User: The target is an HTH gntR-type domain-containing protein.

Target sequence: MAQIQRNQPLYEQLMWRIKAQVADGVLIKGEKLPSVREMALIEGLNPNTVAKAYKALEVQHVIETVTGKGTFVSANDDQVADQRLIEELREQLGEVVIEAKRAAISAQQLNDWIAEAYGTSTKKPARENA

Starting minibinder: SEEEEERFEYYMRRIREYLERKAERRFKNFKNKELIKRIIEKLLRKMAEPILEFVRRNPNLDPDVEEVVINWRGKQFFRELVKELRKYEQ

Folding the sequences together gives this model.
């Protein structure tokens, strides 16, 4: 929050924090989020910034707004939408691999980063060979 | 002020209670319960300044909004607790 020199817009930072909480199970399906005004107060952000983040999350089907009731983590188990997300992720990973090859990053390094991101690293630390 | 300090201590207590409750459910089978408590206290100390700053900015918060803030902050801290505890899962 106090690192204003990041190249990521504030609304994207909030958006990713919420997505991560959903992905990690801290926020569960159907759980209510603070209103735009409440979240702006909590995060010390302009309400328009929060509204932009919430709109982006709604477009991505991470959250949904129910008129008169508030904003909630999406509970929809649409298997067609899940398949579209999976295919999209595979395509994006392919693009990451291409750029990793250009930067001379090995497949093993990518695997290590993936394990770290999931929080399930299984590598033995004493065998790191750069 | 004394009022700011009382509200700060209230927020910290409520967040600690949230973390302890969630950890007890999520990490029921985790053997080192004392480690969980130590990490909770470490997180609370590390994040105390943002909470104090929030209390100073919002001296007359509606109680219903206060509850929302406490619950949301608790979720943020719980995410960090999960990240820290994963370092000891193996």
């Amino acid at each position: 929050m106090a690192q204003i020199q990041r190249n990521q817009p504030l609304y994207e930072q909030l958006m990713w924090r919420i997505k991560a909480q959903v992905a990690d199970g801290v926020l569960i399906k159907g759980e209510k989020l603070p209103s735009v005004r409440e979240m702006a107060l909590i995060e010390g952000l302009n309400p328009n910034t929060v509204a932009k983040a919430y709109k982006a999350l709604e477009v991505q089907h991470v959250i949904e707004t129910v008129t008169g009731k508030g904003t909630f983590v999406s509970a929809n188990d649409d298997q067609v939408a899940d398949q579209r997300l999976i295919e999209e992720l595979r395509e994006q990973l392919g693009e990451v691999v291409i750029e990793a090859k250009r930067a001379a990053i090995s497949a093993q390094q990518l695997n290590d980063w993936i394990a770290e991101a999931y929080g399930t690293s299984t590598k033995k630390p004493a065998r790191e060979n750069a | 002020s004394e009022e700011e300090e009382e509200r700060f201590e209230y927020y910290m207590r409520r967040i600690r209670e949230y973390l302890e409750r969630k950890a007890e459910r999520r990490f029921k089978n985790f053997k080192n319960k004392e480690l969980i408590k130590r990490i909770i206290e470490k997180l609370l100390r590390k994040m105390a300044e943002p909470i104090l700053e929030f209390v100073r900015r919002n001296p007359n918060l509606d109680p219903d909004v206060e509850e929302v803030v406490i619950n949301w902050r608790g979720k943020q801290f719980f995410r960090e607790l999960v990240k820290e505890l994963r370092k000891y899962e193996q």

Advisor: All structures and binding effects here are computed, not measured.

User: Binder K75 touches target V26 and L27 and salt-bridges E31, while R79 touches target A20, Q21 and V26 and salt-bridges D24. Is K75Y/R79Y expected to increase affinity?

Advisor: Yes, an increase is expected, making this the reference for further changes. Both tyrosines keep those neighbours, and Y75 hydrogen-bonds to target E31. Rings may cover the surface around target V26 better than flexible chains, though this trial cannot apportion the credit.

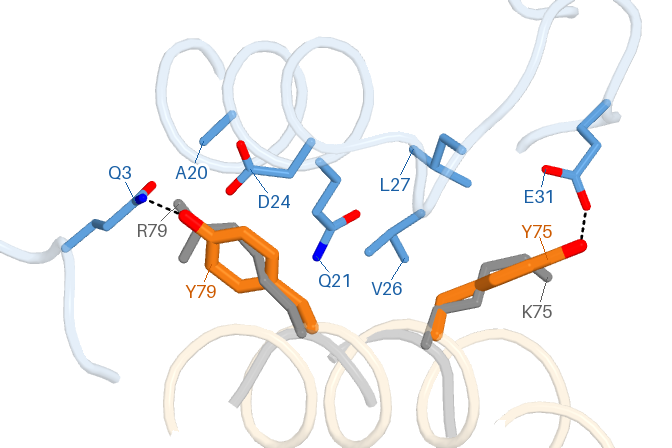
K75Y/R79Y, old side chains gray and new ones orange, with target residues including D24, V26 and E31 in blue. Dashes in these pictures mark polar contacts in a single prediction; the text follows the consensus of the predictions, so the two can differ.

User: Binder N58 grazes target L41 from a loop, and Q76 in helix 3 hydrogen-bonds to target E43. What would you anticipate from N58H/Q76D?

Advisor: A predicted improvement, so both changes join the reference. H58 rests against target L41. D76 salt-bridges target R17 and hydrogen-bonds to Q21, though it sits near the like-charged E43. Either change could be responsible.

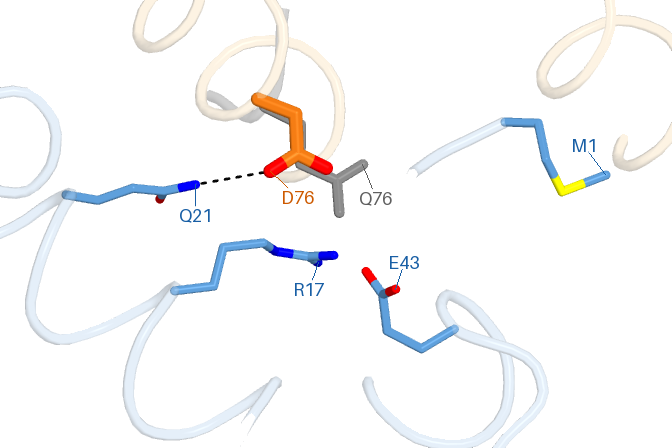
Q76D with target R17, Q21 and E43.

User: Binder R73 hydrogen-bonds to the backbone of target I42. How does R73I rank against the reference?

Advisor: The reference is predicted to bind more strongly. Isoleucine makes no lasting contact and its side chain cannot donate a hydrogen bond, which probably explains the loss.

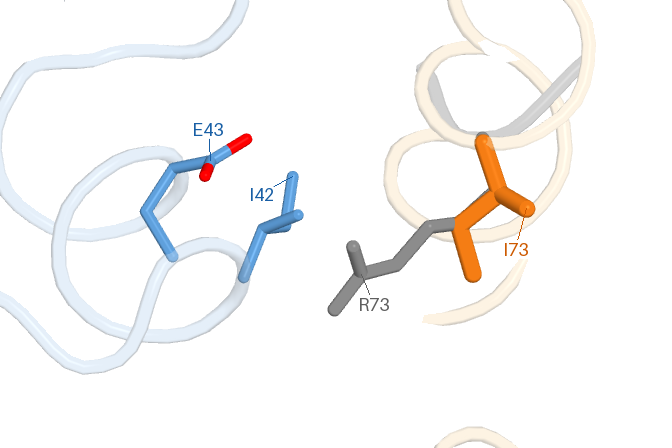
R73I with target I42 and E43.

User: Binder W72 nestles against target I18, L27, P34, M39 and I42 and hydrogen-bonds to E43, while V82 brushes target V26. Characterise the effect of W72I/V82F.

Advisor: Strongly unfavourable: predicted binding suffers greatly. No reliable bound arrangement emerges, so the new contacts are unknown. Isoleucine is probably too small for tryptophan's hydrophobic patch, although V82F may contribute.

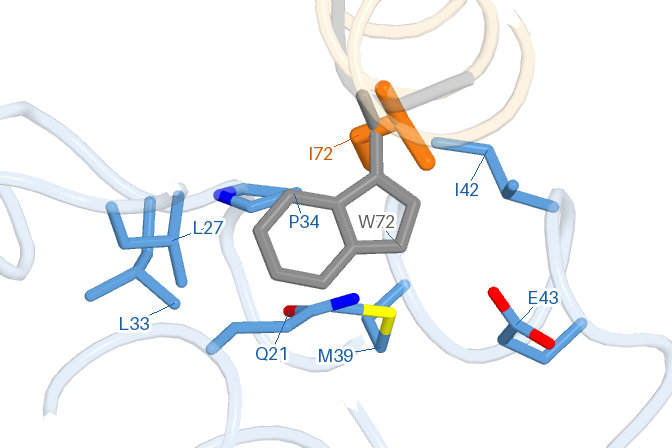
W72I with target L27, P34, M39, I42 and E43.

User: Binder F78 leans on target V26, and R86 salt-bridges target D24. Does F78H/R86L weaken the binder's hold?

Advisor: Yes, the modelled hold is much weaker. H78 still meets target V26, while L86 touches target G119 and leaves D24. The lost charge pair, a more polar ring against valine, or both could be responsible.

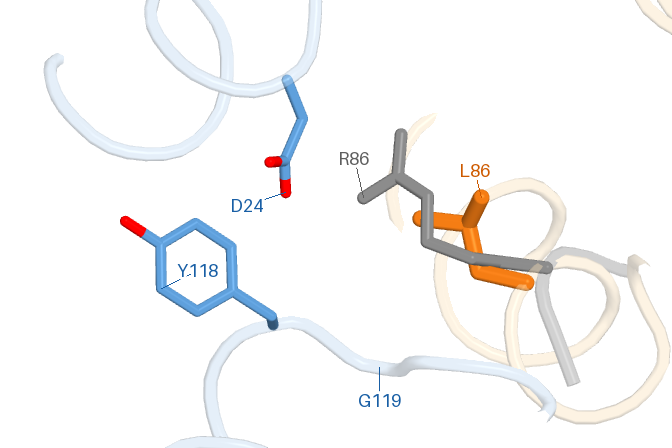
R86L with target D24, Y118 and G119.

User: Binder V69 sits against target I42, and R86 pairs with target D24. Is V69K/R86Y expected to raise affinity?

Advisor: No, a large decrease is expected, and the binder cannot be placed with confidence. Putting a charge against a hydrophobic residue and removing a salt bridge are both plausible costs.

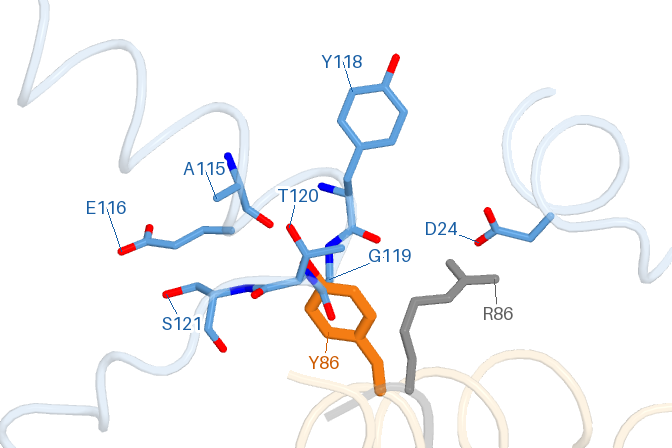
R86Y, laid onto the earlier design's pose, with target D24, Y118, G119 and T120.

User: Binder Y79 contacts target A20, Q21, D24 and V26. What outcome would you anticipate for Y79H?

Advisor: An improvement is predicted, and H79 enters the reference. Histidine keeps those contacts and adds a hydrogen bond to target D24. Its compact, polar ring seems suited to a site where hydrophobic side chains border an acid.

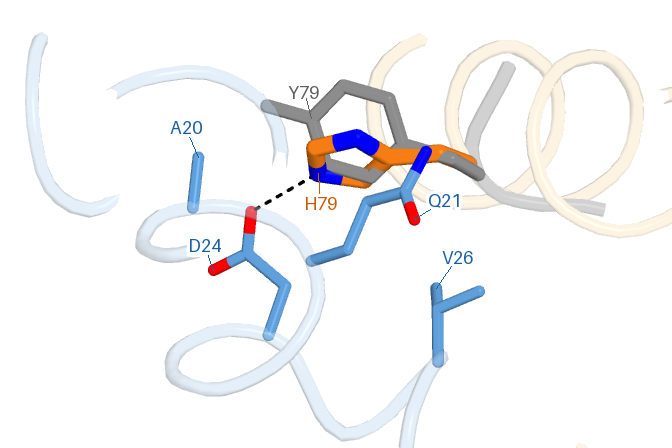
Y79H with target A20, Q21, D24 and V26.

User: Binder V68 touches target P34 and E38, and R73 bonds to the target's I42 backbone. Which binds more strongly, V68I/R73L or the reference?

Advisor: The reference, by prediction. I68 keeps valine's partners, but L73 has no stable contact, and binder R86 no longer lies against target D24. As with R73I, the missing backbone hydrogen bond is a likely cause, though V68I may share the blame.

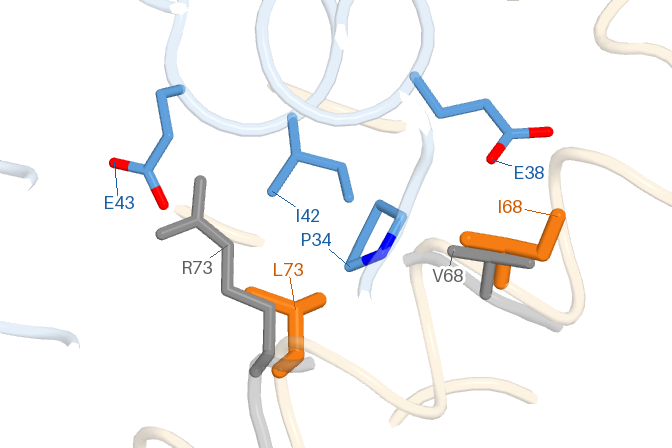
V68I/R73L with target P34, E38, I42 and E43.

User: Binder Y75 covers target V26, L27 and E31, hydrogen-bonding to the last. How would you characterise the reversion Y75K?

Advisor: Neutral: predicted binding is about the same, and Y75 stays. Lysine reaches the same residues and salt-bridges target E31, so either side chain apparently serves. This hints that the gain from K75Y/R79Y comes mainly from position 79.

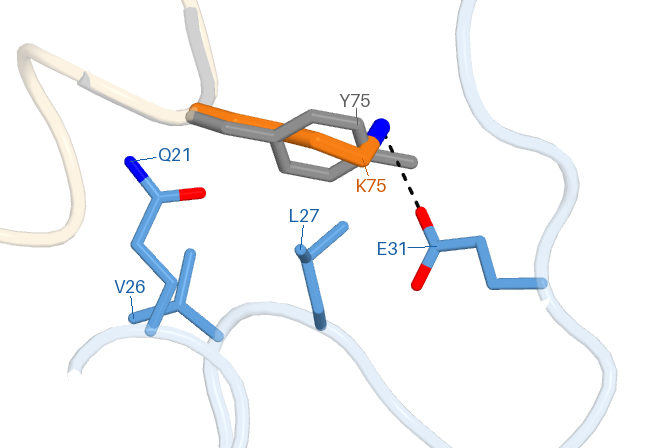
Y75K with target V26, L27 and E31.

User: Binder K46 and E53, in helix 2, have no persistent target contact. Does K46E/E53G loosen the hold?

Advisor: No, the computed hold is essentially unaffected, and the reference stands. Neither new residue engages the target, which probably explains the tolerance.

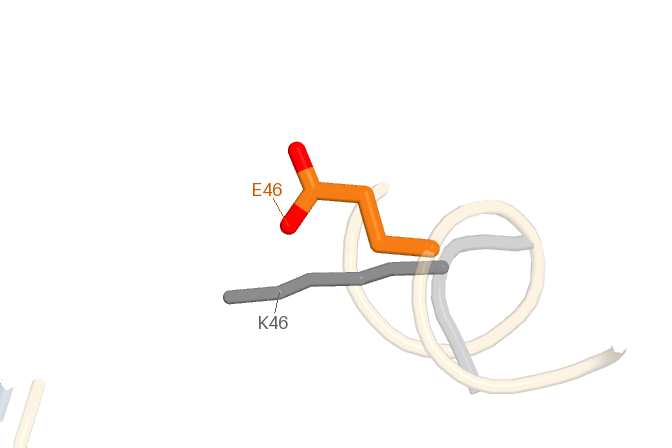
K46E, with no target residue close enough to draw.

User: Binder R56 has no regular target partner, while D76 bonds with target R17 and Q21 near E43. Should R56E/D76Q increase affinity?

Advisor: No, essentially no change is expected, so the reference is kept. E56 stays unengaged, Q76 regains its hydrogen bond to target E43, and binder R86 loses its packing against target D24. The two polar arrangements at 76 look comparable, which suggests, without isolating it, that N58H drives the earlier gain.

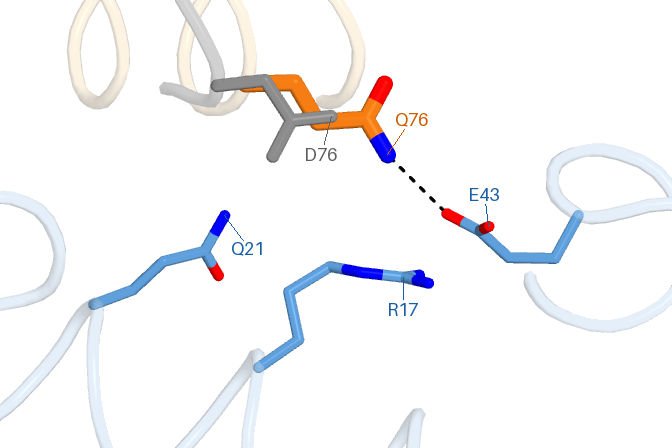
D76Q with target R17, Q21 and E43.

User: Neither binder R7 in helix 1 nor P50 in helix 2 consistently touches the target. What would you anticipate from R7K/P50Q?

Advisor: A predicted decline. The new residues also stay off the target, while binder K22 gains a salt bridge to target E31 and binder F54 gains contact with target I42. These contacts do not explain the loss.

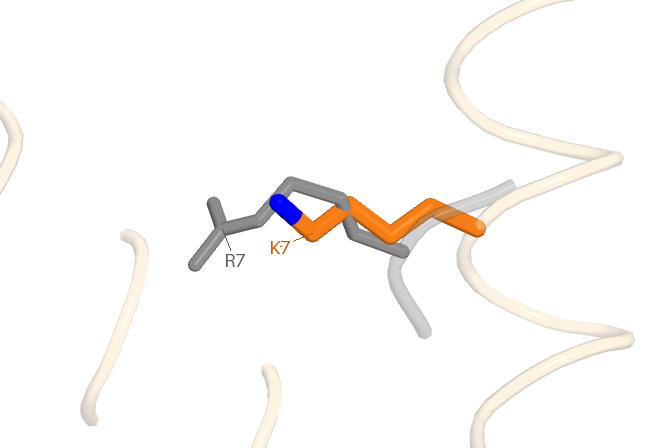
R7K, with the old binder laid onto the new pose and no target residue near enough to draw.

User: Binder F54 rests on target L41, and V68 on target P34 and E38. Rank F54I/V68I against the reference.

Advisor: The reference is modelled as stronger. I68 retains its neighbours, but I54 leaves target L41 and only skims I42. Binder L61 now meets target L41, and binder R73 salt-bridges target E43 while approaching the like-charged R17. Losing the aromatic ring may shift the interface, but V68I is not separately tested.

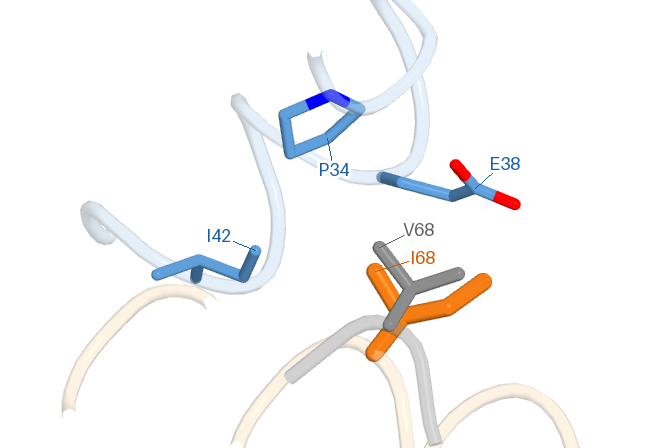
V68I with target P34, E38 and I42.

User: Binder F54 covers target L41, and R73 holds the target's I42 backbone. Characterise F54G/R73E.

Advisor: Very unfavourable in the prediction, with no dependable complex. Glycine removes the ring and may loosen helix 2, while glutamate cannot donate arginine's hydrogen bond and may repel target E43. Their shares cannot be separated.

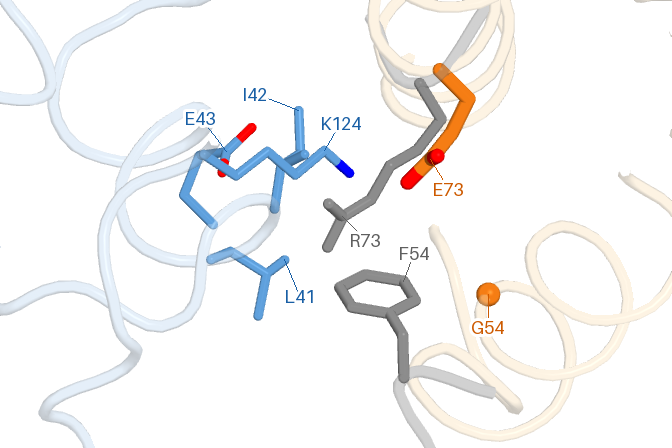
F54G/R73E with target L41, I42 and E43.

User: Binder W72 spans the hydrophobic patch around target M39, and H79 bonds to target D24 beside V26. Does W72I/H79M reduce the hold?

Advisor: Yes, the predicted hold falls sharply, and the binder's placement becomes uncertain. Both variants containing W72I behave this way, which points to the tryptophan, although methionine also lacks histidine's hydrogen-bond donor.

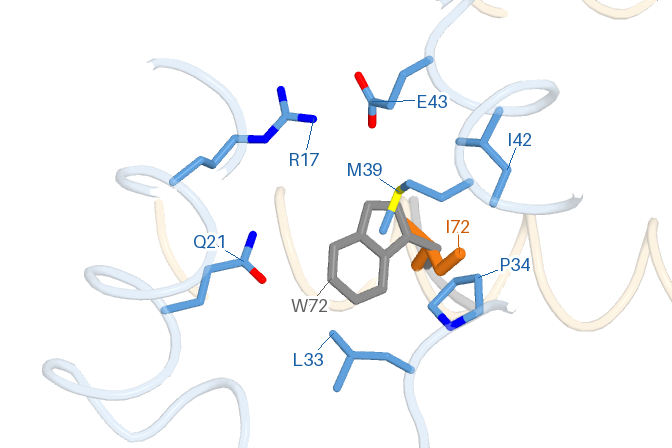
W72I, laid onto the earlier design's pose, with target P34, M39, I42 and E43.

User: Binder K46 makes no sustained target contact. Is K46E alone expected to increase affinity?

Advisor: No, affinity is expected to stay about level, and K46 is retained. Glutamate finds no partner either, so charge here seems to matter little.

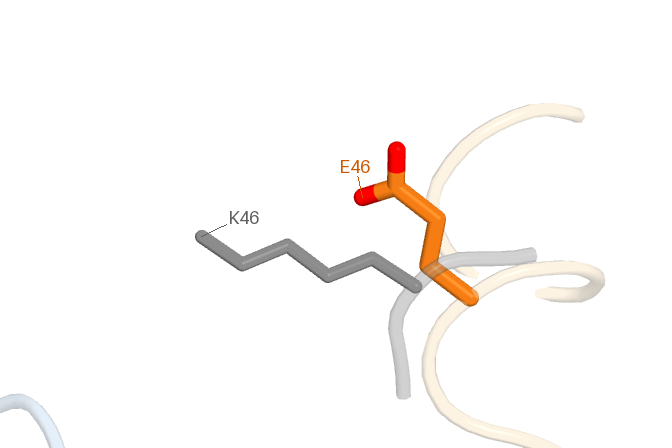
K46E, with no target residue within drawing distance.

User: Binder H79 lies against target A20, Q21, D24 and V26, hydrogen-bonding to D24. What would you anticipate from H79R?

Advisor: A large predicted decline. Arginine salt-bridges target D24 and touches V26 but gives up A20 and Q21, and binder R86 stops resting against target D24. A ring's close fit apparently matters more here than a full positive charge.

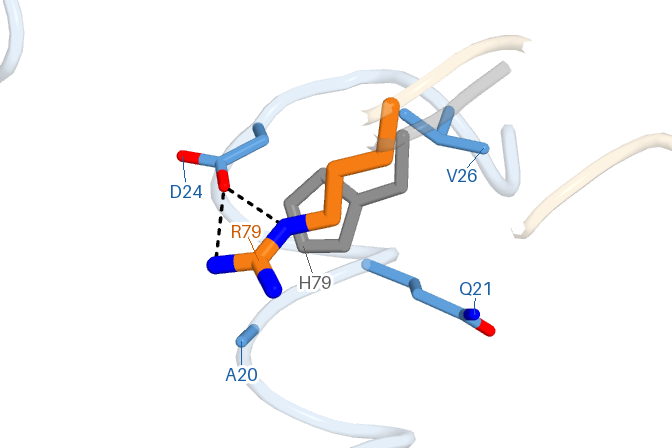
H79R with target A20, Q21, D24 and V26.

User: Binder V68 contacts target P34 and E38, and D76 bonds with target R17 and Q21. Which is stronger, V68A/D76W or the reference?

Advisor: The reference, by a wide predicted margin. A68 only grazes target E38 and I42. W76 lies against target R17 without aspartate's polar bonds, and binder R86 loses its packing on target D24. Too little bulk at 68 and too much at 76 could each contribute.

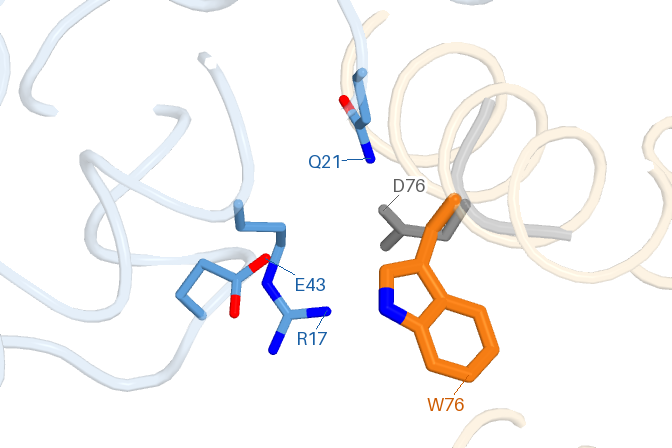
D76W with target R17, Q21 and E43.

User: Which design is best overall, and what does this target want from a binder?

Advisor: The best carries N58H/K75Y/Q76D/R79H. It is predicted to bind far better than the start, with a confidently modelled interface.

Final sequence: SEEEEERFEYYMRRIREYLERKAERRFKNFKNKELIKRIIEKLLRKMAEPILEFVRRHPNLDPDVEEVVINWRGYDFFHELVKELRKYEQ

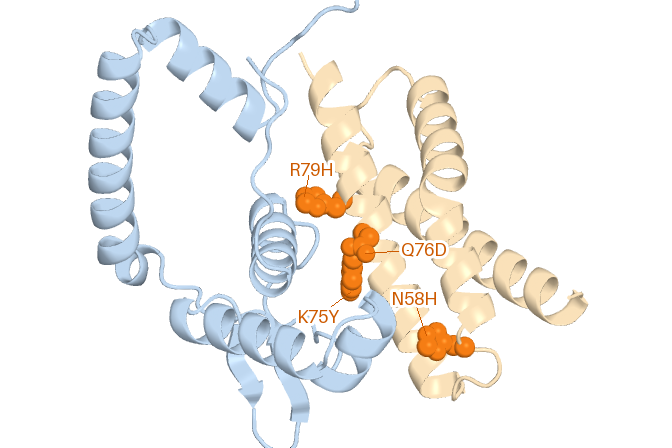
The final complex, with the target pale blue, the binder pale orange and side chains that differ from the start as orange spheres.

The predictions favour an interface carried by binder helix 3, with W72 on the target's hydrophobic patch, valines at 68 and 69 beside it, and F78 on target V26. Outside that helix, rings at binder 54 and 58 cover target L41.

Around this core, they favour polar partners: R73 for the target's I42 backbone, tyrosine or lysine at 75 for target E31, aspartate or glutamine at 76, and R86 for target D24. Binder position 79 does best with histidine, which combines packing with a hydrogen bond.

They argue against arginine at 79 and aliphatic residues at 73. Less certainly, because those changes come in pairs, they also disfavour shrinking binder F54, V68 or W72, charging position 69, placing tryptophan at 76, or replacing F78 or R86.